User: What is the target?

Expert: It is a bacterial protein containing a DUF1844 domain, and the binder is a nanobody.

User: Here are the sequences, each numbered sequentially along its chain, with no antibody numbering scheme.

Target: MEHPRIEFDAIRIQTARMMEIYALLKGELEKNAGLGLTDQTRAQLDRAIATIHANMRQLQELLAAFREENSPEAEEARELTEILEAVLQWHNEEGE

Starting nanobody: QVQLQESGGGLVQAGGSLRLSCAGSGRTDSTLLVAWFRQAPGKEREFVSSIGWSTGHAVYRDSVKGRFTIARDNAANAVYLQMNSLKPEDTAVYYCAALDKDTGYLYWGQGTQVTVSS

Backbone model:
């Protein structure tokens, strides 16, 4: 178990990258809402967003494994999970 | 490294308002978002709100939505949390944190106490 920190660091970096990509894709969709995206282009953006959303949910599960440890990684995992869940709620509350 | 300092906390009666500030020094070019967390005595630190540094997208914990507003001022290198309609349940030390997009690390401020009396 000498690798938990290395494994956690990789998951942390991937989580930040997925959240960044998600924010960029959502922003692009919003900027172009009035610009007449083709149906094909809109469908491609929606599929990419759905893929990133699914990846973020998988990262939540990986982070959960670290939350059970009595370690600095457990506290970091919990905090990052809360941010990730908040970003996922943004997806669900777009229309509000 | 980015360094953060919270201010604006204090004692307020229920129904009152406070405005918290999170002032940053150092780098901001790798900051993905700034978040507010809070921690009441004997409880775990919990998410309150976040704002995307470049995007401006704001997210709120359900229990504060409609009462709290997060805003950024990139020229001042600062983030603000306007807290209205405060309840005793909002009593906590409030922390701001910057999430680094390249490493995924959170960089924390020192915290500011908010106390809401009934």
């Amino acid at each position: 178990m000498e690798h938990p920190r290395i494994e956690f660091d990789a998951i942390r970096i991937q989580t930040a990258r997925m959240m960044e990509i998600y924010a960029l894709l959502k922003g692009e969709l919003e900027k172009n809402a009035g610009l007449g995206l083709t149906d094909q282009t809109r469908a491609q953006l929606d599929r990419a967003i759905a893929t990133i959303h699914a990846n973020m949910r998988q990262l939540q599960e990986l982070l959960a494994a670290f939350r059970e440890e009595n370690s600095p990684e457990a506290e970091e995992a919990r905090e990052l999970t809360e941010i990730l869940e908040a970003v996922l709620q943004w997806h669900n509350e777009e229309g509000e | 490294q980015v360094q953060l300092q919270e201010s604006g906390g204090g004692l307020v009666q229920a129904g009152g308002s406070l405005r918290l500030s999170c002032a940053g020094s150092g780098r901001t070019d790798s900051t993905l978002l700034v978040a507010w967390f809070r921690q009441a005595p004997g409880k775990e630190r919990e998410f309150v709100s976040s704002i995307g540094w470049s995007t401006g997208h704001a997210v709120y914990r359900d229990s504060v939505k409609g009462r709290f507003t997060i805003a950024r001022d990139n020229a001042a290198n600062a983030v603000y949390l306007q807290m209205n309609s405060l309840k005793p349940e909002d009593t906590a030390v409030y922390y701001c944190a910057a999430l680094d997009k390249d490493t995924g690390y959170l960089y924390w401020g020192q915290g500011t106490q908010v106390t809401v009396s009934s």

Where is the site?

Expert: It is mostly helical, spanning roughly target residues 12 to 30 and 75 to 89, plus the loop that follows. Nonpolar residues such as M19, I83 and W90 lie among many charged ones. All structures and binding effects here come from computation, not measurement.

User: The starting nanobody is the first baseline. Its K101, in CDR3, packs against target E20 and forms a salt bridge with it. Is binding worse or better with K101Y?

Expert: Far worse, by prediction. The mutant has no reliable pose, so its contacts are unknown. Tyrosine lacks the positive charge that pairs with E20, which probably explains the loss.

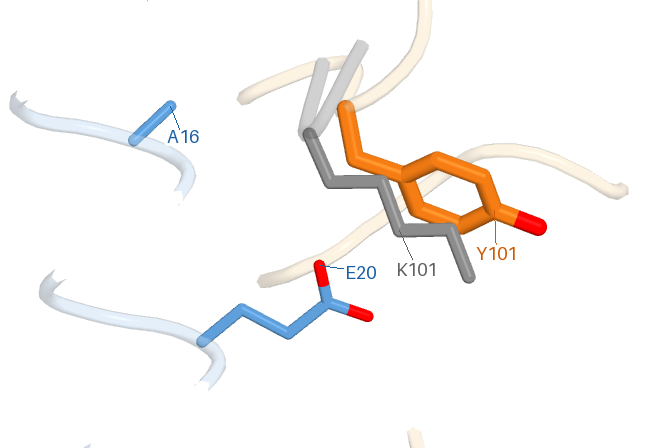
K101Y near target A16 and E20, overlaid on the earlier pose, with the old side chain gray, the new one orange and target residues blue. Here and below, any dashes link polar atoms that lie close in one sampled model; the discussion ignores those that don't recur across predictions.

User: What's the verdict on T55G, K101L and Y105L together? In CDR2, T55 grazes target A23. In CDR3, K101 pairs with target E20, while Y105 hydrogen-bonds to target R5 and rests on R12.

Expert: Unfavourable, with much weaker predicted binding. Again no dependable pose emerges. Losing the charge at 101 is a plausible cause, but the three effects cannot be separated.

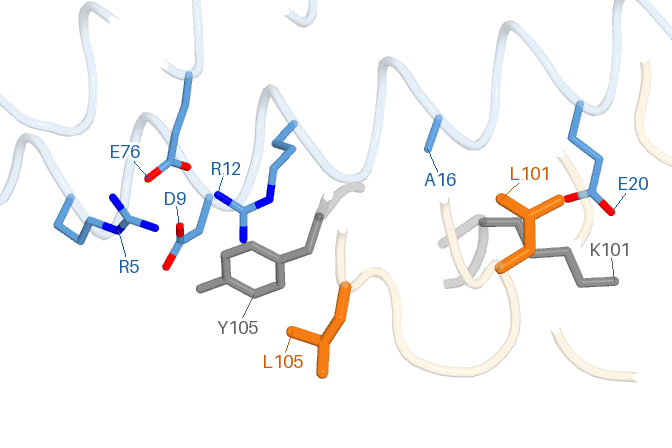
K101L and Y105L overlaid on the earlier pose, near target R5, R12 and E20.

User: V59, in CDR2, lies against target A86 and W90. Evaluate the effect of V59S on affinity.

Expert: Predicted affinity increases, and this mutant becomes the baseline. Serine still touches A86 and adds hydrogen bonds to its backbone and to W90, while binder T55 settles against target A23. The small hydroxyl seems to suit the polar groups available near this helix end.

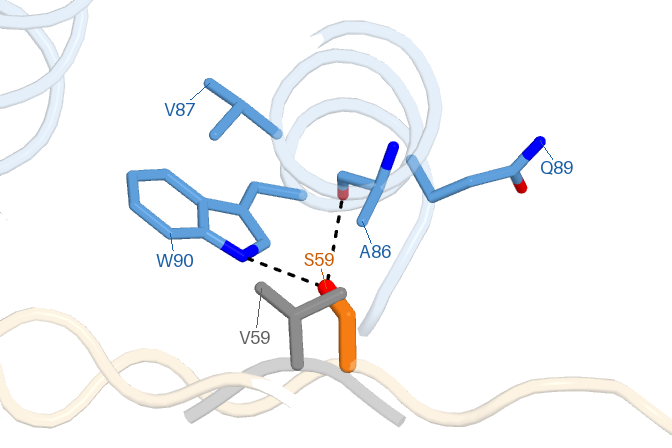
V59S beside target A86, V87, Q89 and W90.

User: S59 now has those hydrogen bonds to target A86 and W90. Is binding worse or better with S59F?

Expert: Neither; it is predicted to be about unchanged, so serine stays. Phenylalanine packs against target A86, V87 and W90. Binder F47 gains target I83, and binder L99 trades target M19 for L80. Broader packing may make up for the lost hydrogen bonds.

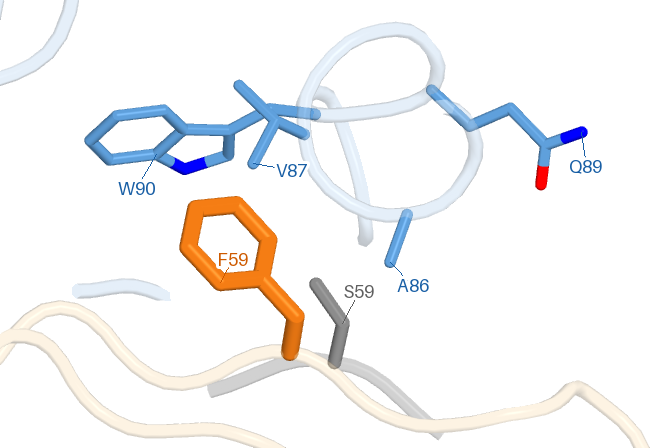
S59F beside target A86, V87 and W90.

User: L32, in CDR1, sits against target M19 and E20. What's the verdict on L32G?

Expert: Unfavourable: modelled binding is far weaker. Glycine only brushes E20, and the pose shifts. In the framework, F37 loses target E79, E44 loses its salt bridge to target R78, and D62 nears the like-charged target E93. A side chain at 32 probably helps seat the whole nanobody.

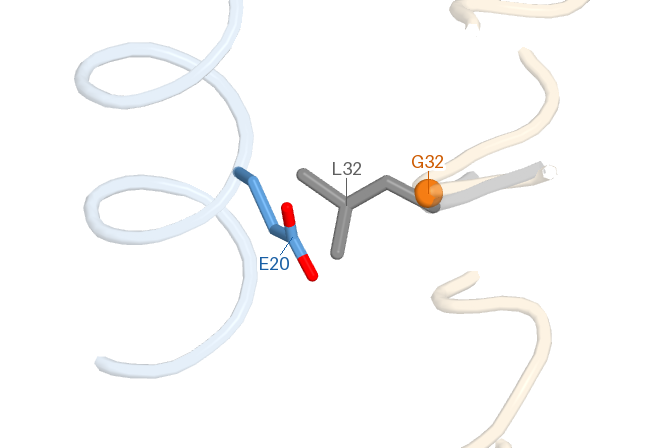
L32G near target E20, with the old binder overlaid on the new pose.

User: H57, in CDR2, contacts target K26, E30 and W90, with a hydrogen bond to E30. Evaluate the effect of H57M.

Expert: There is no discernible effect on computed affinity, and histidine stays. Methionine reaches the same three residues without the hydrogen bond, suggesting that bond is dispensable. Binder E44 also packs less against target R78.

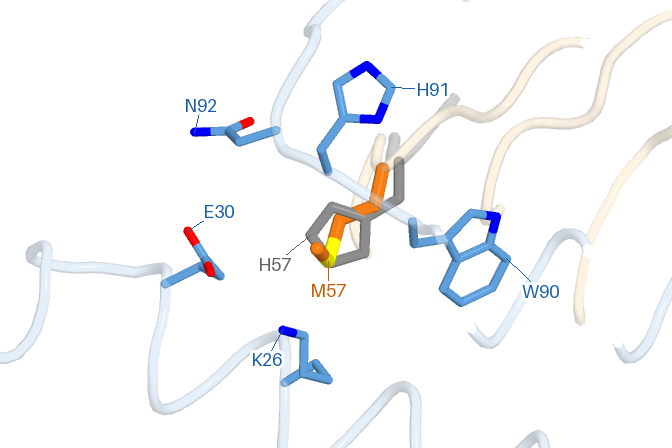
H57M among target K26, E30 and W90.

User: G104, in CDR3, lightly touches target R12 and A16. Is binding worse or better with G104V?

Expert: Much worse in the prediction, with no trustworthy pose. There may be little room against the helix, or the loop may need a backbone shape that glycine adopts easily.

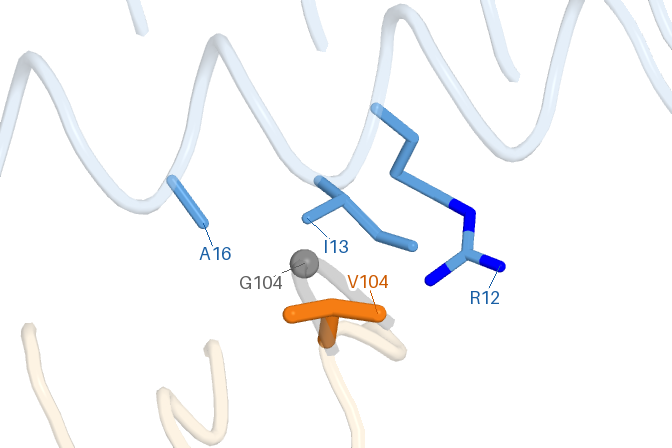
G104V near target R12, I13 and A16.

User: What's the verdict on G104E, at that same glycine beside target R12 and A16?

Expert: Unfavourable, with far weaker binding expected. The pose is again uncertain. Glutamate could in principle pair with R12, so the result suggests that space or loop shape matters more here than charge.

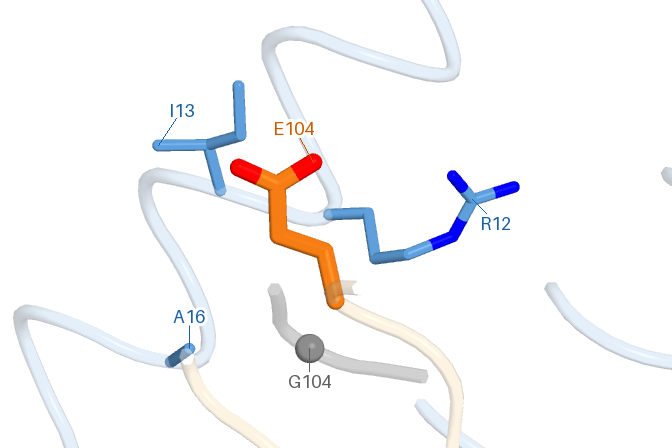
G104E near target R12, I13 and A16.

User: T55 rests on target A23 in the baseline. Evaluate the effect of T55N.

Expert: Computed affinity increases, and N55 joins S59 in the baseline. Asparagine only skims target A23 and W90, and binder H57 loses its packing with target K26. These contacts do not explain the gain.

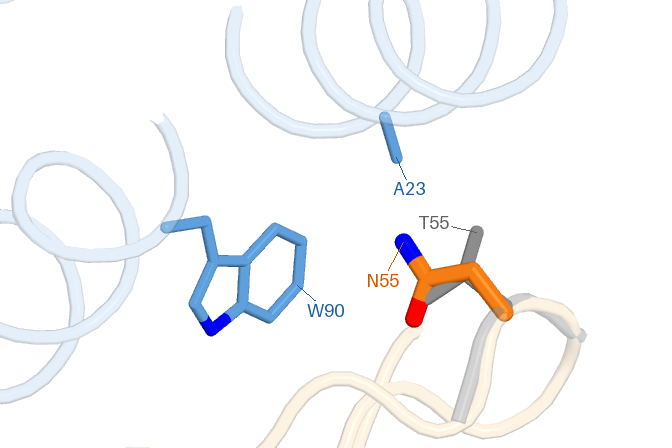
T55N near target A23 and W90.

User: Is binding worse or better with S50V, H57Y and D102E together? In CDR2, S50 grazes target A86, and H57 hydrogen-bonds to target E30 and packs against W90. In CDR3, D102 grazes target I13.

Expert: Better, by prediction, and all three enter the baseline. V50 packs against A86, Y57 spreads across target K26, E30, W90, H91 and N92, and E102 still hardly reaches I13.

Binder L33 gains W90, R45 gains a backbone hydrogen bond to target R78, and A58 pairs backbones with H91, though S59 loses its hydrogen bond to W90. Fuller coverage around W90 may be responsible, but no single mutation can be credited.

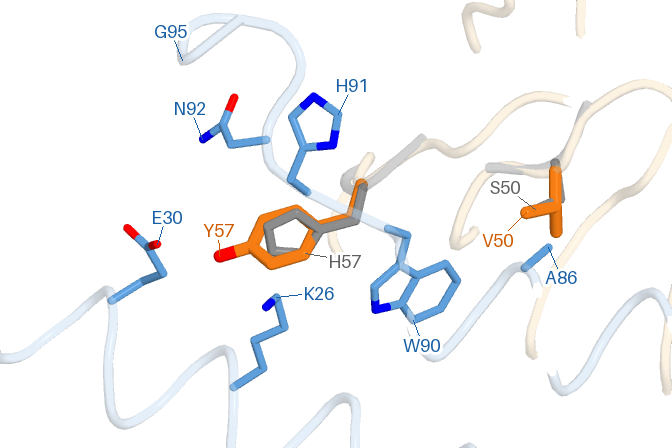
H57Y and S50V with target K26, E30, A86, W90, H91 and N92.

User: Y105 now has only slight contact with target R12 and E76. What's the verdict on Y105R?

Expert: Neutral. Predicted binding is about the same, and tyrosine stays. Arginine packs against R12 but brings its charge near both target R5 and R12. Binder L33 loses target W90, and Y57 and A58 lose target H91. The added packing may offset these costs.

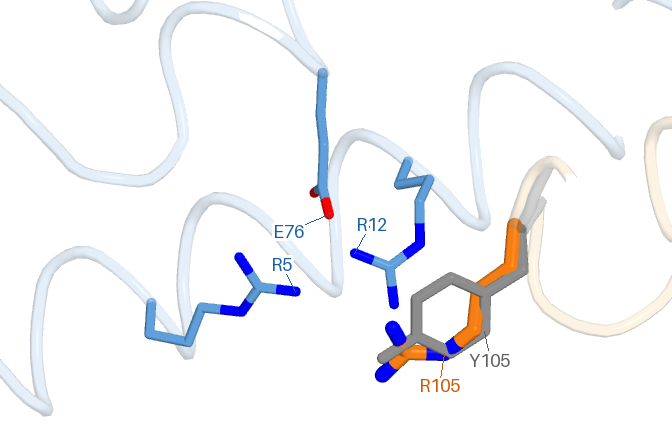
Y105R near target R5, R12 and E76.

User: Evaluate L32F, Y57H and Y105R together. L32 contacts target M19 and E20, Y57 covers target K26, E30 and W90 through N92, and Y105 skims target R12 and E76.

Expert: Modelled affinity shows no clear change, so the baseline holds. F32 keeps M19 and E20 and adds target A23 and W90. H57 gives up K26 but hydrogen-bonds to E30 and keeps W90 through N92. R105 again lies against R12, near like charges. The larger ring at 32 appears to fit, though gains and losses could be cancelling.

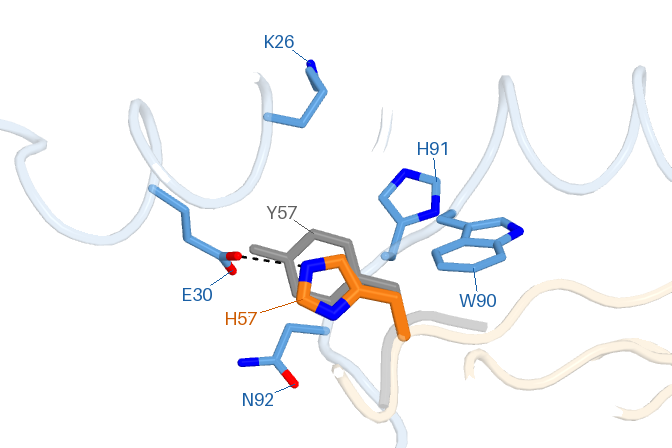
Y57H among target K26, E30, W90, H91 and N92.

User: In CDR3, D100 grazes target A16, K101 pairs with target E20, and G104 brushes target R12, A16 and L80. Is binding worse or better with D100M, K101Y and G104W?

Expert: Far worse, as predicted binding goes. M100 finds no lasting contact, and Y101 touches E20 without a salt bridge. W104 lies across target I13, A16, R17 and E20, with a backbone hydrogen bond to R12. Binder T103 and R45 lose their backbone bonds to target R12 and R78. The loss fits the earlier single mutations at 101 and 104, though the blame cannot be divided.

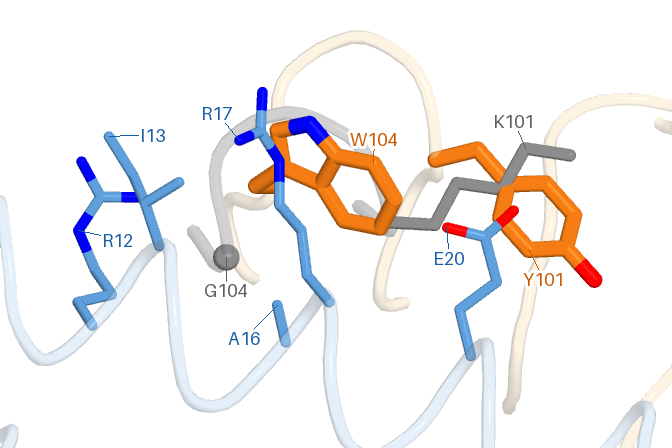
G104W and K101Y beside target R12, I13, A16, R17 and E20.

User: What's the verdict on N55G, Y57H and S59V? N55 skims target A23 and W90, and Y57 spans target K26, E30 and W90 through N92. S59 contacts target A86 and W90, hydrogen-bonding to the A86 backbone.

Expert: Unfavourable, with weaker computed binding. G55 has no stable contact. H57 hydrogen-bonds to target E30, E94 and W90, while V59 packs against A86, Q89 and W90 without serine's hydrogen bond. Binder L33 loses W90, and A58 loses its backbone pairing with H91. Undoing the earlier gains at 55 and 59 probably contributes.

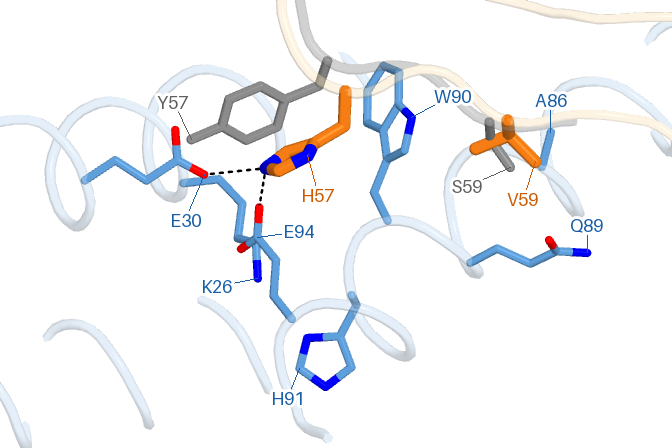
Y57H and S59V with target E30, A86, Q89, W90 and E94.

User: L99, in CDR3, only just reaches target A16, M19 and L80. Evaluate the effect of L99F.

Expert: Predicted affinity decreases. Phenylalanine packs against all three, but binder A35 loses target I83, and S59 shifts its packing from target A86 to Q89. The ring may act as a wedge, gaining local contact while loosening the fit elsewhere.

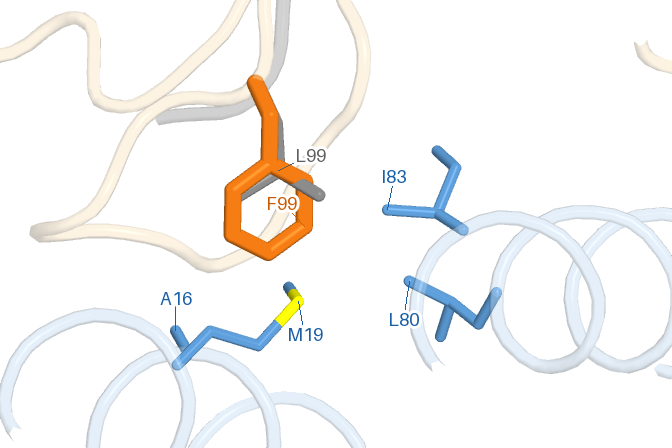
L99F among target A16, M19, L80 and I83.

User: Is binding worse or better with L32N, Y57N and A58V? L32 contacts target M19 and E20, and Y57 covers target K26, E30 and W90 through N92. A58, in CDR2, pairs backbones with target H91 and touches E93.

Expert: Neither; expected binding is about level, and the baseline stays. N32 gives up M19, keeps E20 and hydrogen-bonds to the target A16 backbone. N57 packs against W90 and H91 and bonds to E30 and the H91 and N92 backbones. V58 keeps alanine's contacts and adds a bond to H91, while binder N55 engages target A23. Hydrogen bonds seem to compensate for lost packing.

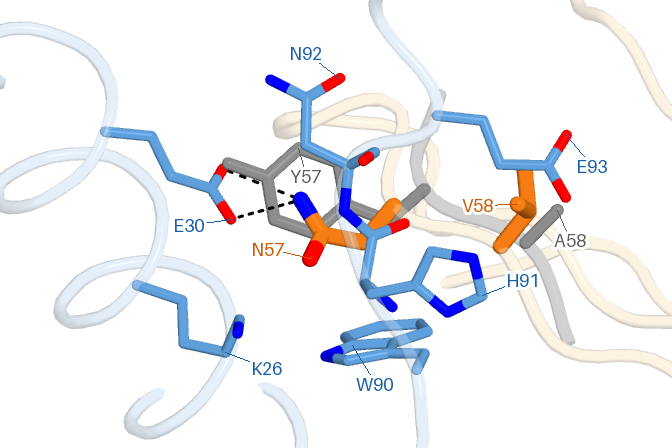
Y57N and A58V with target E30, W90, H91, N92 and E93.

User: G104 lightly touches target R12, A16 and L80. What's the verdict on G104Y?

Expert: Unfavourable: binding is predicted to weaken. Tyrosine packs against target I13, A16 and R17 and hydrogen-bonds to R12 and R17. However, binder K101 loses its salt bridge to target E20, L33 loses target W90, and R45 loses its bond to target R78. Accommodating the ring probably disturbs more valuable contacts.

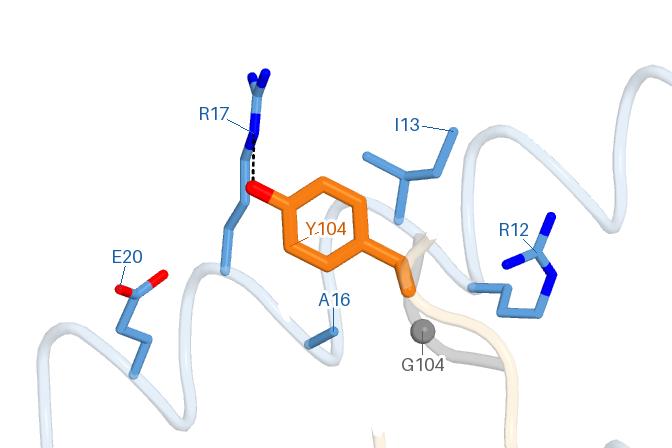
G104Y beside target R12, I13, A16, R17 and E20.

User: K101 lies against target E20 and forms a salt bridge with it. Evaluate the effect of K101R.

Expert: There is no discernible effect on predicted affinity, so lysine stays. Arginine preserves both interactions, while binder L33 gains target M19 and L99 gains target A16. The positive charge appears to be what counts.

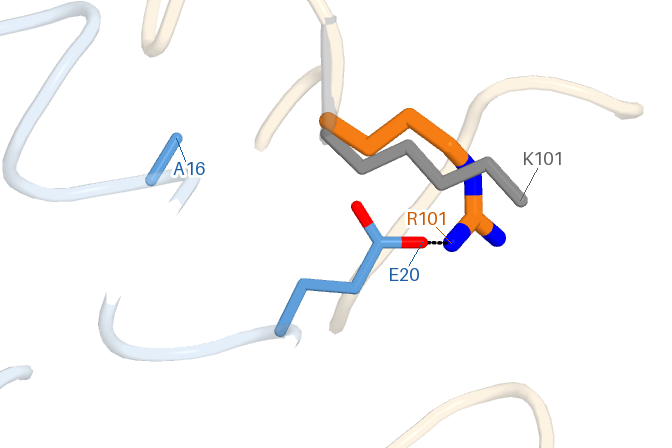
K101R near target A16 and E20.

User: Which design is best overall?

Expert: The baseline carrying S50V, T55N, H57Y, V59S and D102E. It has a confidently modelled interface and is predicted to bind far better than the starting nanobody.

Its sequence: QVQLQESGGGLVQAGGSLRLSCAGSGRTDSTLLVAWFRQAPGKEREFVSVIGWSNGYASYRDSVKGRFTIARDNAANAVYLQMNSLKPEDTAVYYCAALDKETGYLYWGQGTQVTVSS

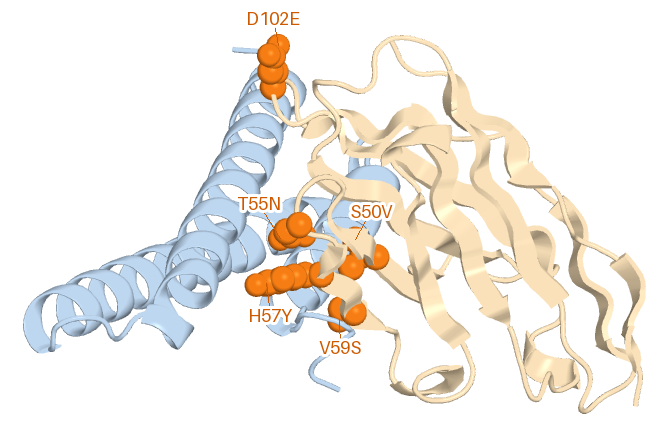
The final complex, with the target pale blue, the binder pale orange and side chains that differ from the start as orange spheres.

User: What does this target want from a binder?

Expert: Along the first target helix, the predictions favour lysine or arginine at binder position 101 to pair with E20, glycine at 104, and leucine over phenylalanine at 99. Position 32 wants a side chain beside target M19 and E20: leucine serves, and phenylalanine and asparagine are tolerated in combinations.

Around target A86 and W90, they favour serine or phenylalanine over valine at 59, and asparagine over threonine at 55. V50 and Y57 arrive with E102 as a favourable set, although 57 accepts varied side chains.

Binder L33, A35, F37, F47, L106 and W108 cover the target helix from E79 to A86, and E44 pairs with target R78. None of these is mutated, so their importance is inferred from contacts alone.

The predictions argue against removing the charge at 101, stripping 32 to glycine or adding bulk at 99 or 104, where extra local contacts come at the expense of the wider fit.